Editing a minibinder against mycothiol S-conjugate amidase

The target is mycothiol S-conjugate amidase from Chloroflexota, or possibly one domain of it.

Target sequence: METNENWLTTKNILVVLAHPDDPEFFLGGSIARWIKAGHHVRYVLLTRGDKGSNDPRLTAEQIAKIRIDEQRAAAEFLGVISVDFLGYEDGYLIPDLEMRKAVVRFIRKYRPQILVSCDPENLFPSQQYVNHPDHRAAGQVVVDAVFPAAGNQFFFPELLEEGYEPHEVEELWLSLTGKPDVRLDVTAHWNDKLQALKLHASQIGDPRAFEKRMLERAHSHQGKDFYVEEGFRRIIFRRISG

Starting 76-residue binder: SEEFIRDMAEKLLEKLRERGASDEVLDVVKDYINNRPLKELGDILALFVELYKMDLTPEEEEAVDEIYDRVLKEMR

Structure prediction before any mutation:
């Protein structure tokens, strides 16, 4: 079990996930940790979260606008460099060739050494719910995009004509996994994660109640000390000693 | 800072005493002040988690909430 990144240089990190708030919920402590260490973080989100409300007075377009604004505020709070929204419909992600091409375009555009998504194999994150199909689809399309396509000019050759040259990612990190092999201590960054999550005001309900739930969930499973960790399944494609 | 975190724990103890908090609640705070590290945000958050798991009276909870909110506002 690894407990740190073992990164020797500043990294460009690209987080590709399905919906607004996913980065902060899944790995907000790790994002804060990486930015404080001087790494550069960008988001690409596949949807605008347009089904993320039960308010009958709001249209899908109004929900999307609210959630885009919330996501940009949360990203700015953490120090994330940019957020791109691909505009796929919330609830209906299909990891097809068109979506894969879109993800490959952003991998080539931003040239990340570290690519982050979520584990498409994790159907049951807890005994209480099924993992959202869009989380699994996002993870799957990212896995499909990173190999062989992102680093091979013969995949999606029209991207080369658009100026997007092949790029080989060094590491793939998958959050929301039942098979973690890296666990980062993010206790020092828990407050930053909490404050970023609270900027998703449409999603968290009463802020006081949310804080207390998150505080309780962040408590160590052993119940004696406050300890927060975020787990990842990590694939290292190219390892250079030192 | 450690100085700030200790100050907040001491103020919490004082406020709870002023509000007639139970010995069980006061003893939890005293244990953290006297027997546990209080250097970093996580150290004092452990105290708040333990307190919020207890059946606090409204007066006790208000005192805890006040200090908790100050800590989160000033520590990041």
């Amino acid at each position: 079990m690894e407990t740190n990144e073992n990164w020797l240089t500043t990294k460009n990190i690209l987080v590709v996930l399905a919906h607004p708030d996913d980065p902060e919920f899944f790995l907000g402590g790790s994002i804060a940790r990486w930015i404080k260490a001087g790494h550069h973080v960008r988001y690409v989100l596949l949807t605008r979260g347009d089904k993320g409300s039960n308010d009958p007075r709001l249209t899908a377009e109004q929900i999307a606008k609210i959630r885009i604004d919330e996501q940009r505020a949360a990203a700015e709070f953490l120090g994330v460099i940019s957020v791109d929204f691909l505009g796929y419909e919330d609830g209906y992600l299909i990891p097809d060739l068109e979506m894969r091409k879109a993800v490959v375009r952003f991998i080539r555009k931003y040239r990340p050494q570290i690519l982050v998504s979520c584990d498409p194999e994790n159907l049951f994150p807890s005994q209480q719910y099924v993992n959202h199909p869009d989380h699994r689809a996002a993870g799957q399309v990212v896995v499909d995009a990173v190999f062989p396509a992102a680093g091979n000019q013969f995949f999606f050759p029209e991207l080369l004509e658009e100026g997007y040259e092949p790029h080989e990612v060094e590491e793939l990190w998958l959050s929301l996994t039942g098979k973690p092999d890296v666990r980062l201590d993010v206790t020092a960054h828990w407050n930053d994660k909490l404050q970023a999550l609270k900027l998703h005001a449409s999603q968290i309900g009463d802020p006081r109640a949310f804080e207390k739930r998150m505080l309780e969930r962040a408590h160590s499973h052993q119940g004696k000390d406050f300890y927060v960790e975020e787990g990842f399944r990590r694939i290292i494609f190219r390892r250079i000693s030192g | 800072s450690e100085e700030f975190i200790r100050d907040m724990a001491e103020k919490l103890l004082e406020k709870l005493r002023e509000r007639g908090a139970s010995d069980e609640v006061l003893d939890v705070v005293k244990d953290y002040i006297n027997n546990r590290p209080l250097k970093e945000l996580g150290d004092i958050l452990a105290l708040f988690v333990e307190l919020y798991k207890m059946d606090l009276t409204p007066e006790e909870e208000e005192a805890v909430d006040e200090i908790y909110d100050r800590v989160l506002k000033e520590m990041r």

The target's site combines helical residues, including hydrophobic Trp190, Leu194 and Leu215 and charged Arg208, Glu211 and Lys212, with loop residues such as Asp225 and Phe226. All structures and effects on binding here are a prediction model's estimates, not measurements. Each mutant is made from the incumbent, the best design so far, and compared with it; every edit is to the binder.

1. Problem: What does R19K/V49S do to the starting design? Solution: The mutant ranks higher and becomes the incumbent. Val49, in helix 3, packs against the target's Leu215, His219 and Phe226, whereas serine hydrogen-bonds to the backbone of Leu215. Position 19, in helix 1, has no lasting target contact with either side chain. The small hydroxyl-bearing residue is the likelier cause, though the edits are not tested separately.

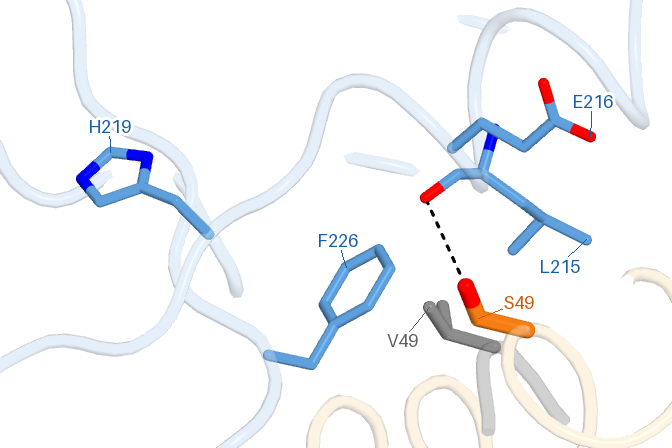
V49S beside the target's Leu215, Glu216, His219 and Phe226, with the old side chain gray, the new one orange and target residues blue. Dashes in these pictures mark polar contacts in a single prediction; only those that persist from model to model count as bonds in the text.

2. Problem: How does R36I/Y52V fare? Solution: It ranks much lower. In the incumbent, loop residue Arg36 forms a salt bridge with the target's Asp225, and Tyr52 in helix 3 lies against the target's Lys212 and Leu215. The mutant cannot be placed reliably, perhaps because isoleucine has no charge and valine lacks the ring's reach.

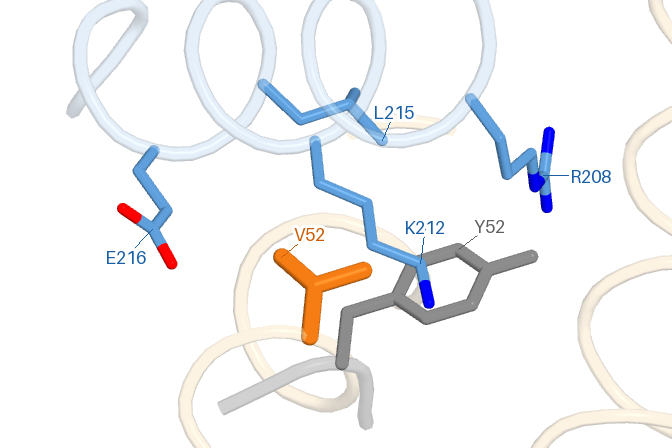
Y52V with the target's Arg208, Lys212, Leu215 and Glu216.

3. Problem: What follows from S49D/D65G? Solution: The modelled interface deteriorates sharply, and the binder's position becomes uncertain. Aspartate cannot normally donate the hydrogen bond that Ser49 makes to the backbone of target Leu215. Asp65 only grazes the target's Arg208 and Lys212, but glycine there could loosen helix 4.

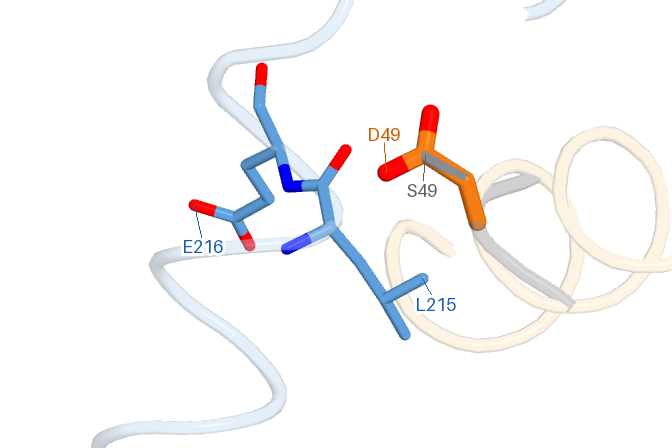
S49D laid onto the earlier design's pose, near target Leu215 and Glu216.

4. Problem: What is predicted for R36D/L41S? Solution: The pair is expected to reduce affinity greatly, and no dependable pose emerges. Reversing the charge at 36 would replace attraction to the target's Asp225 with repulsion. Leu41, in helix 3, only brushes the target's Thr187, Ala188 and Asn191, so its share is unclear.

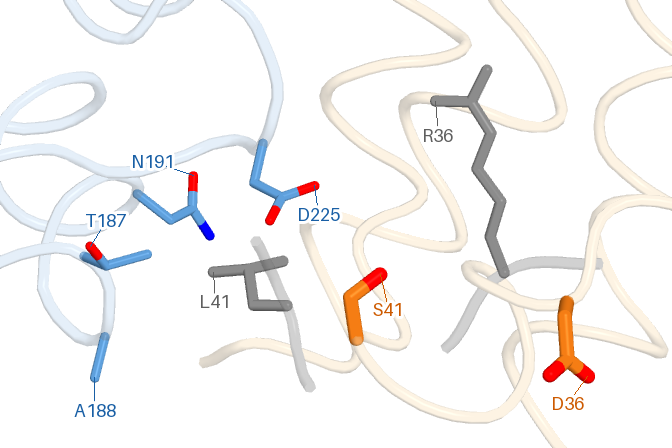
R36D/L41S with the target's Thr187, Ala188, Asn191 and Asp225.

5. Problem: How does D65V/D69E compare with the incumbent? Solution: It ranks far lower, with no trustworthy placement. Asp69, in helix 4, forms a salt bridge with the target's Arg208 while sitting close to the target's Glu211. A longer acid might fit poorly between those charges, and valine removes the other acid near Arg208.

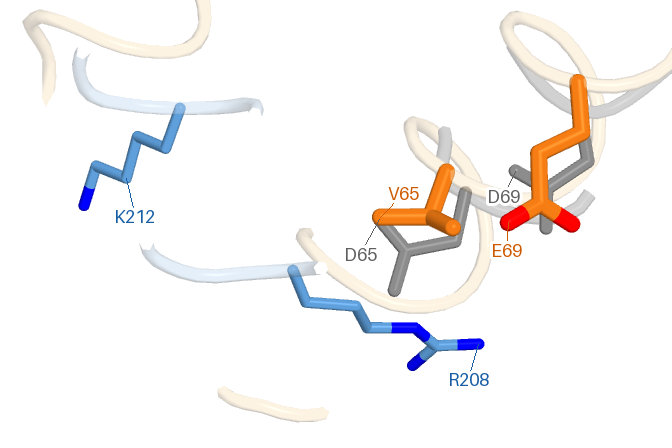
D65V/D69E with the target's Arg208 and Lys212.

6. Problem: What happens with L45R? Solution: The modelled interaction gets much weaker. Leu45, in helix 3, nestles against the target's Trp190, Leu215 and Phe226, and the arginine mutant finds no convincing pose. This lone edit suggests that the hydrophobic patch is a poor home for a long, charged side chain.

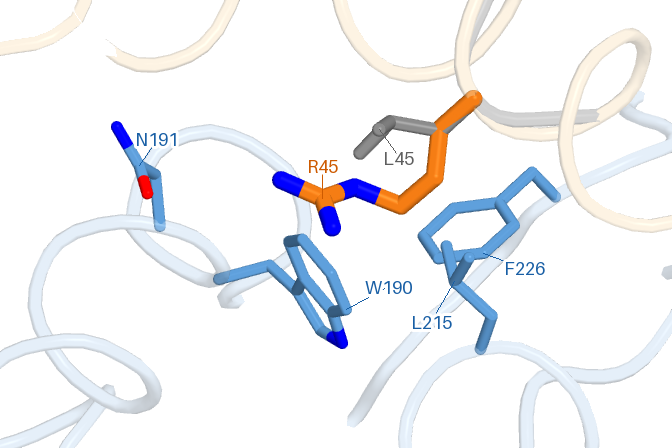
L45R laid onto the earlier design's pose, among target Trp190, Asn191, Leu215 and Phe226.

7. Problem: What is the effect of S49Y? Solution: It is expected to hurt badly, and the pose becomes unreliable. Tyrosine keeps a hydroxyl but carries it on a large ring, far from where serine meets the backbone of target Leu215. There is probably room here only for a small residue.

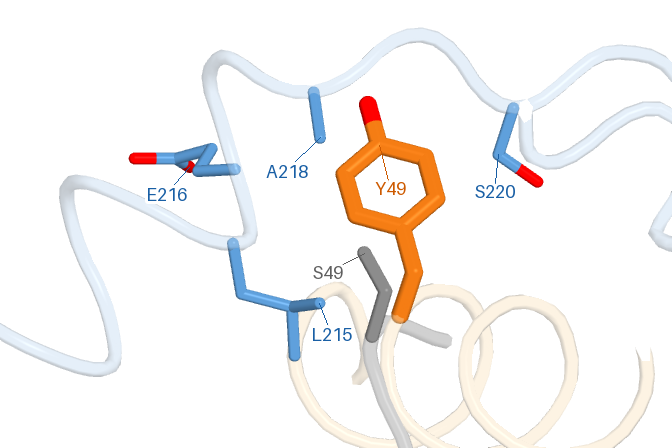
S49Y with the target's Leu215, Glu216, Ala218 and Ser220.

8. Problem: Where does L72G rank? Solution: It ranks lower, and its placement is doubtful. Leu72, in helix 4, rests on the target's Asn191 and shares a backbone hydrogen bond with it. Glycine could in principle keep that bond, so lost packing or a floppier helix is the more plausible explanation.

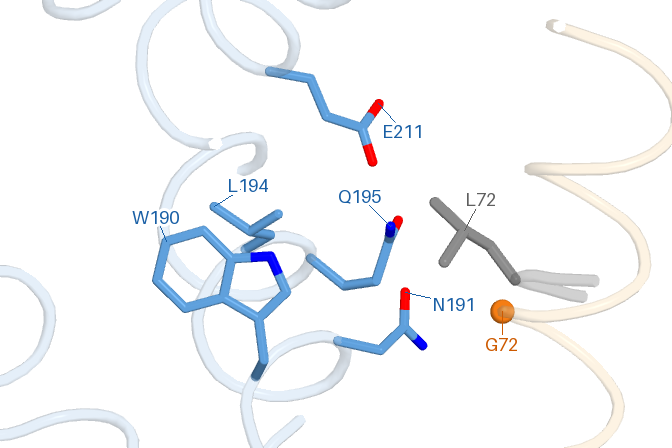
L72G with the target's Trp190, Asn191, Leu194, Gln195 and Glu211.

9. Problem: What comes of L45V/A46K? Solution: The modelled interface deteriorates severely, leaving no credible pose. Valine may be too short to span the target's Trp190, Leu215 and Phe226 as Leu45 does. Its neighbour Ala46 sits against the target's Asp225, where lysine offers a complementary charge but may be too bulky.

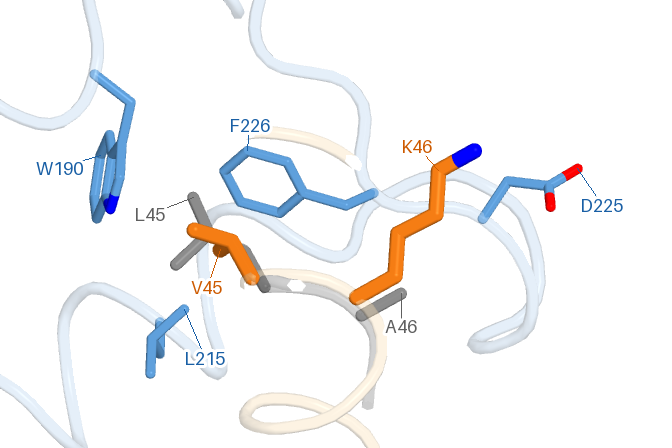
L45V/A46K with the target's Trp190, Leu215, Asp225 and Phe226.

10. Problem: How does the model treat A46S/L72I? Solution: The mutant is expected to reduce affinity. Serine adds polarity where Ala46 meets the target's Asp225, and isoleucine moves the side-chain branch where Leu72 meets the target's Asn191. Both also favor a helix less than the residues they replace, but with the pose uncertain the cause stays open.

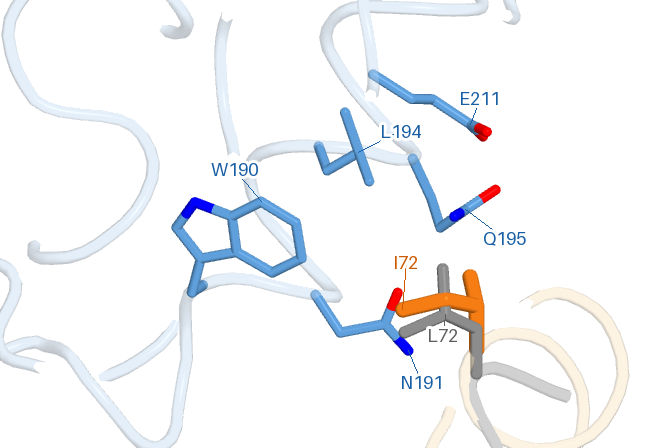
L72I with the target's Trp190, Asn191, Leu194, Gln195 and Glu211.

11. Problem: What does G42A/Y68W change? Solution: The modelled interface improves greatly, and this mutant becomes the incumbent. Tyr68, in helix 4, lies against the target's Arg208, Glu211 and Leu215; tryptophan packs on Trp190 and Leu215 while keeping a hydrogen bond to Glu211. The binder's Asp65 now forms a salt bridge with Arg208, and Leu72 shifts its packing from Asn191 to Leu194, though Ser49 loses its hydrogen bond. The larger ring plausibly fills the hydrophobic patch better. Ala42, like glycine, only skims the target's Thr187 and Phe226, but it may contribute by steadying helix 3.

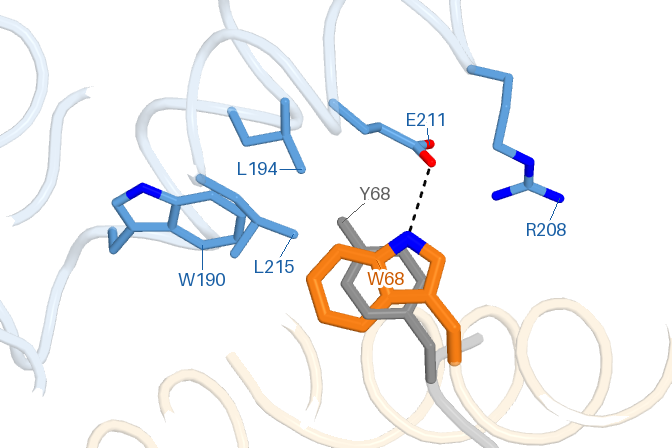
Y68W with the target's Trp190, Leu194, Arg208, Glu211 and Leu215.

12. Problem: How does L45F/A46D fare? Solution: It ranks far lower. Phe45 adds the target's Leu215 to the Trp190 and Phe226 that leucine touches in this incumbent. Asp46 hydrogen-bonds to the target's His219 and the backbone of Phe226, but puts a negative charge beside Asp225, and the binder's Arg36 loses its salt bridge to that residue. The charge conflict may outweigh the new contacts, although the bulkier Phe45 could also be responsible.

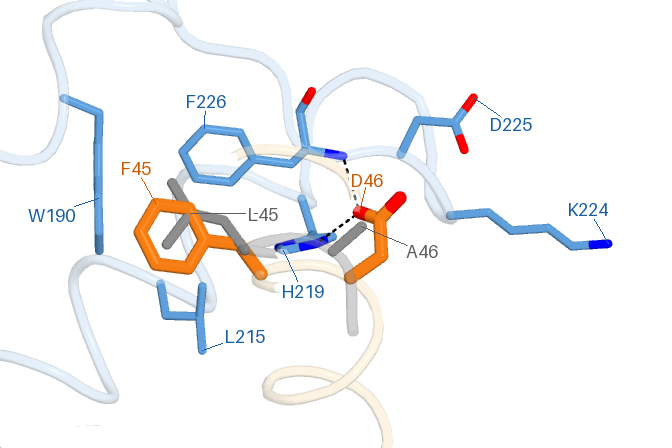
L45F/A46D with the target's Trp190, Leu215, His219, Lys224, Asp225 and Phe226.

13. Problem: What does R36N do? Solution: The modelled interaction gets weaker. Asparagine, short and neutral, makes no persistent target contact, so the salt bridge to the target's Asp225 disappears. This single edit points to the value of a positive charge here, consistent with the earlier isoleucine and aspartate mutants.

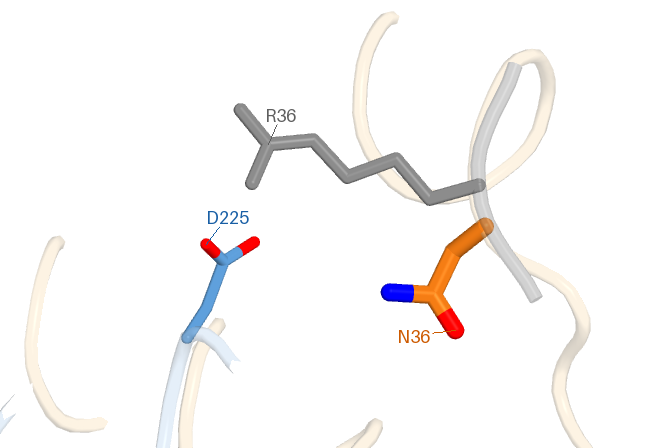
R36N with the target's Asp225.

14. Problem: What is the outcome of A46P/R76I? Solution: The pair is expected to hurt considerably. The pose shifts, with Pro46 meeting the target's Phe226 instead of Asp225, and the terminal residue 76 moving from the target's Phe77 to Gln195. The binder's Met75 also loses its backbone hydrogen bond to target Asn191. Proline may distort helix 3, but its effect is mixed with that of isoleucine.

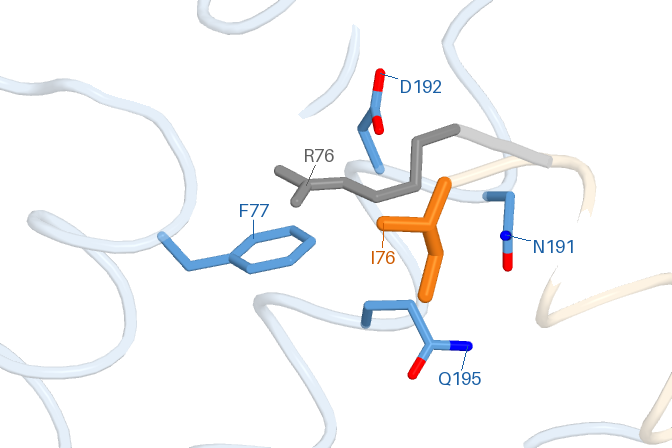
R76I with the target's Phe77, Asn191, Asp192 and Gln195.

15. Problem: How does R76M compare? Solution: This mutant ranks lower. Like isoleucine, methionine settles on the target's Gln195 instead of Phe77, and Met75 again loses its bond to target Asn191. Arginine, whose flat charged group suits an aromatic ring, seems to hold the binder's tail in place.

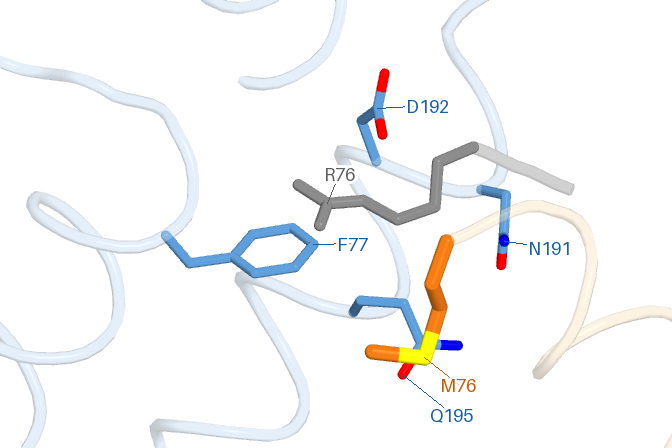
R76M with the target's Phe77, Asn191, Asp192 and Gln195.

16. Problem: What is expected of E61Q? Solution: A large drop in affinity is predicted, and the model cannot settle on a pose. Glu61, in helix 4, forms a salt bridge with the target's Lys212. Glutamine has nearly the same shape without the charge, so the charge is probably what matters.

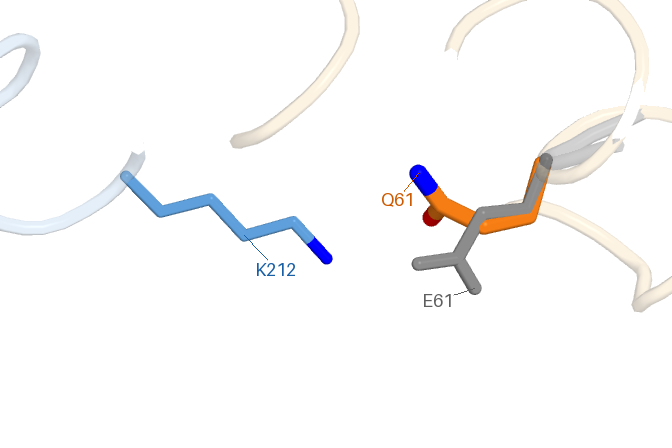
E61Q laid onto the earlier design's pose, near target Lys212.

17. Problem: What results from W68F/L72M? Solution: The modelled interface deteriorates markedly. Phe68 touches the target's Glu211 and Leu215 but gives up Trp190 and cannot hydrogen-bond to Glu211. Met72 packs on the target's Trp190 and Asn191 instead of Leu194 and Glu211, and the backbone bond to Asn191 is lost. The binder's Ser49 regains its hydrogen bond and Lys53 reaches the target's Glu216, evidently without making up for the losses.

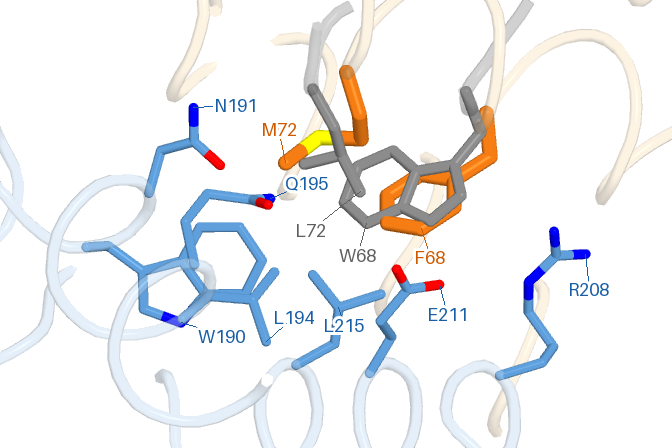
W68F/L72M with the target's Trp190, Asn191, Leu194, Gln195, Arg208, Glu211 and Leu215.

18. Problem: What does Y32R do? Solution: It is expected to enhance affinity, and the mutant becomes the incumbent. Tyr32, in helix 2, has no stable contact with the target, whereas arginine forms a salt bridge with the target's Asp225 alongside Arg36. Added positive charge at this acidic loop residue is the likely reason.

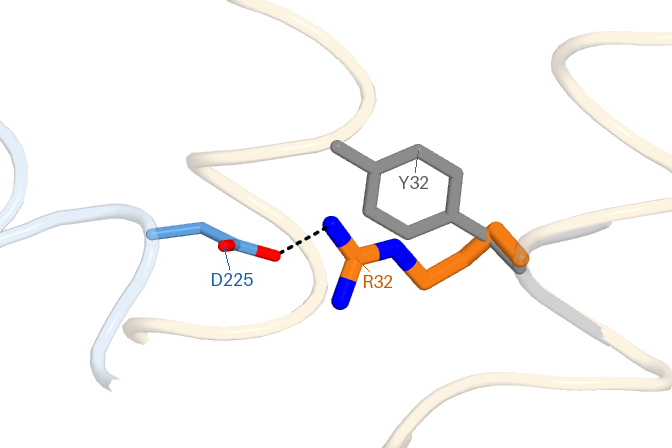
Y32R with the target's Asp225.

The best design overall carries R19K/Y32R/G42A/V49S/Y68W. It ranks far higher than the starting design, and its interface is predicted with confidence.

Final sequence: SEEFIRDMAEKLLEKLREKGASDEVLDVVKDRINNRPLKELADILALFSELYKMDLTPEEEEAVDEIWDRVLKEMR

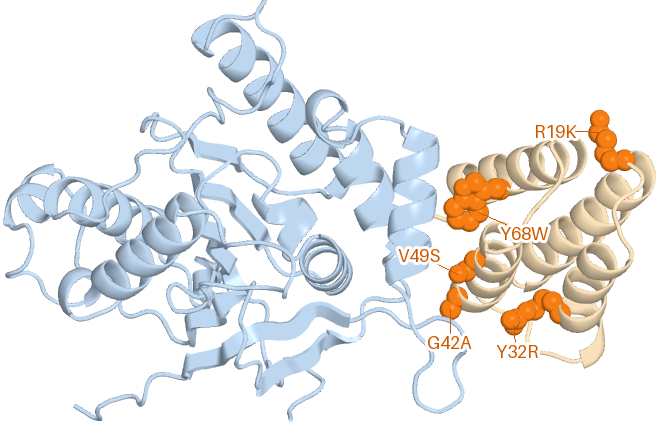
The whole final complex, with the target pale blue, the binder pale orange and side chains that differ from the start shown as orange spheres.

For this target, the predictions favor a hydrophobic centre ringed by matched charges. The binder's Leu45 and Trp68 cover the target's Trp190 and Leu215, with the tryptophan also hydrogen-bonding to Glu211, while Tyr52 rests on Lys212 and Leu215, and Leu72 on Leu194. Small residues appear to suit binder positions 42, 46 and 49, close to the target's Asp225, Phe226 and Leu215.

Around that centre, the predictions favor arginines at 32 and 36 for the target's Asp225, glutamate at 61 for Lys212, aspartates at 65 and 69 for Arg208, and arginine at 76 against Phe77. Support is most direct at 32, 36, 45, 49, 61, 72 and 76, where single edits are tested. The changes they disfavor are arginine at 45, a bulky ring at 49, glycine at 72, a hydrophobic residue at 76 and loss of charge at 36 or 61. Paired edits also caution against acids near the target's Asp225, proline in helix 3 and phenylalanine at 68.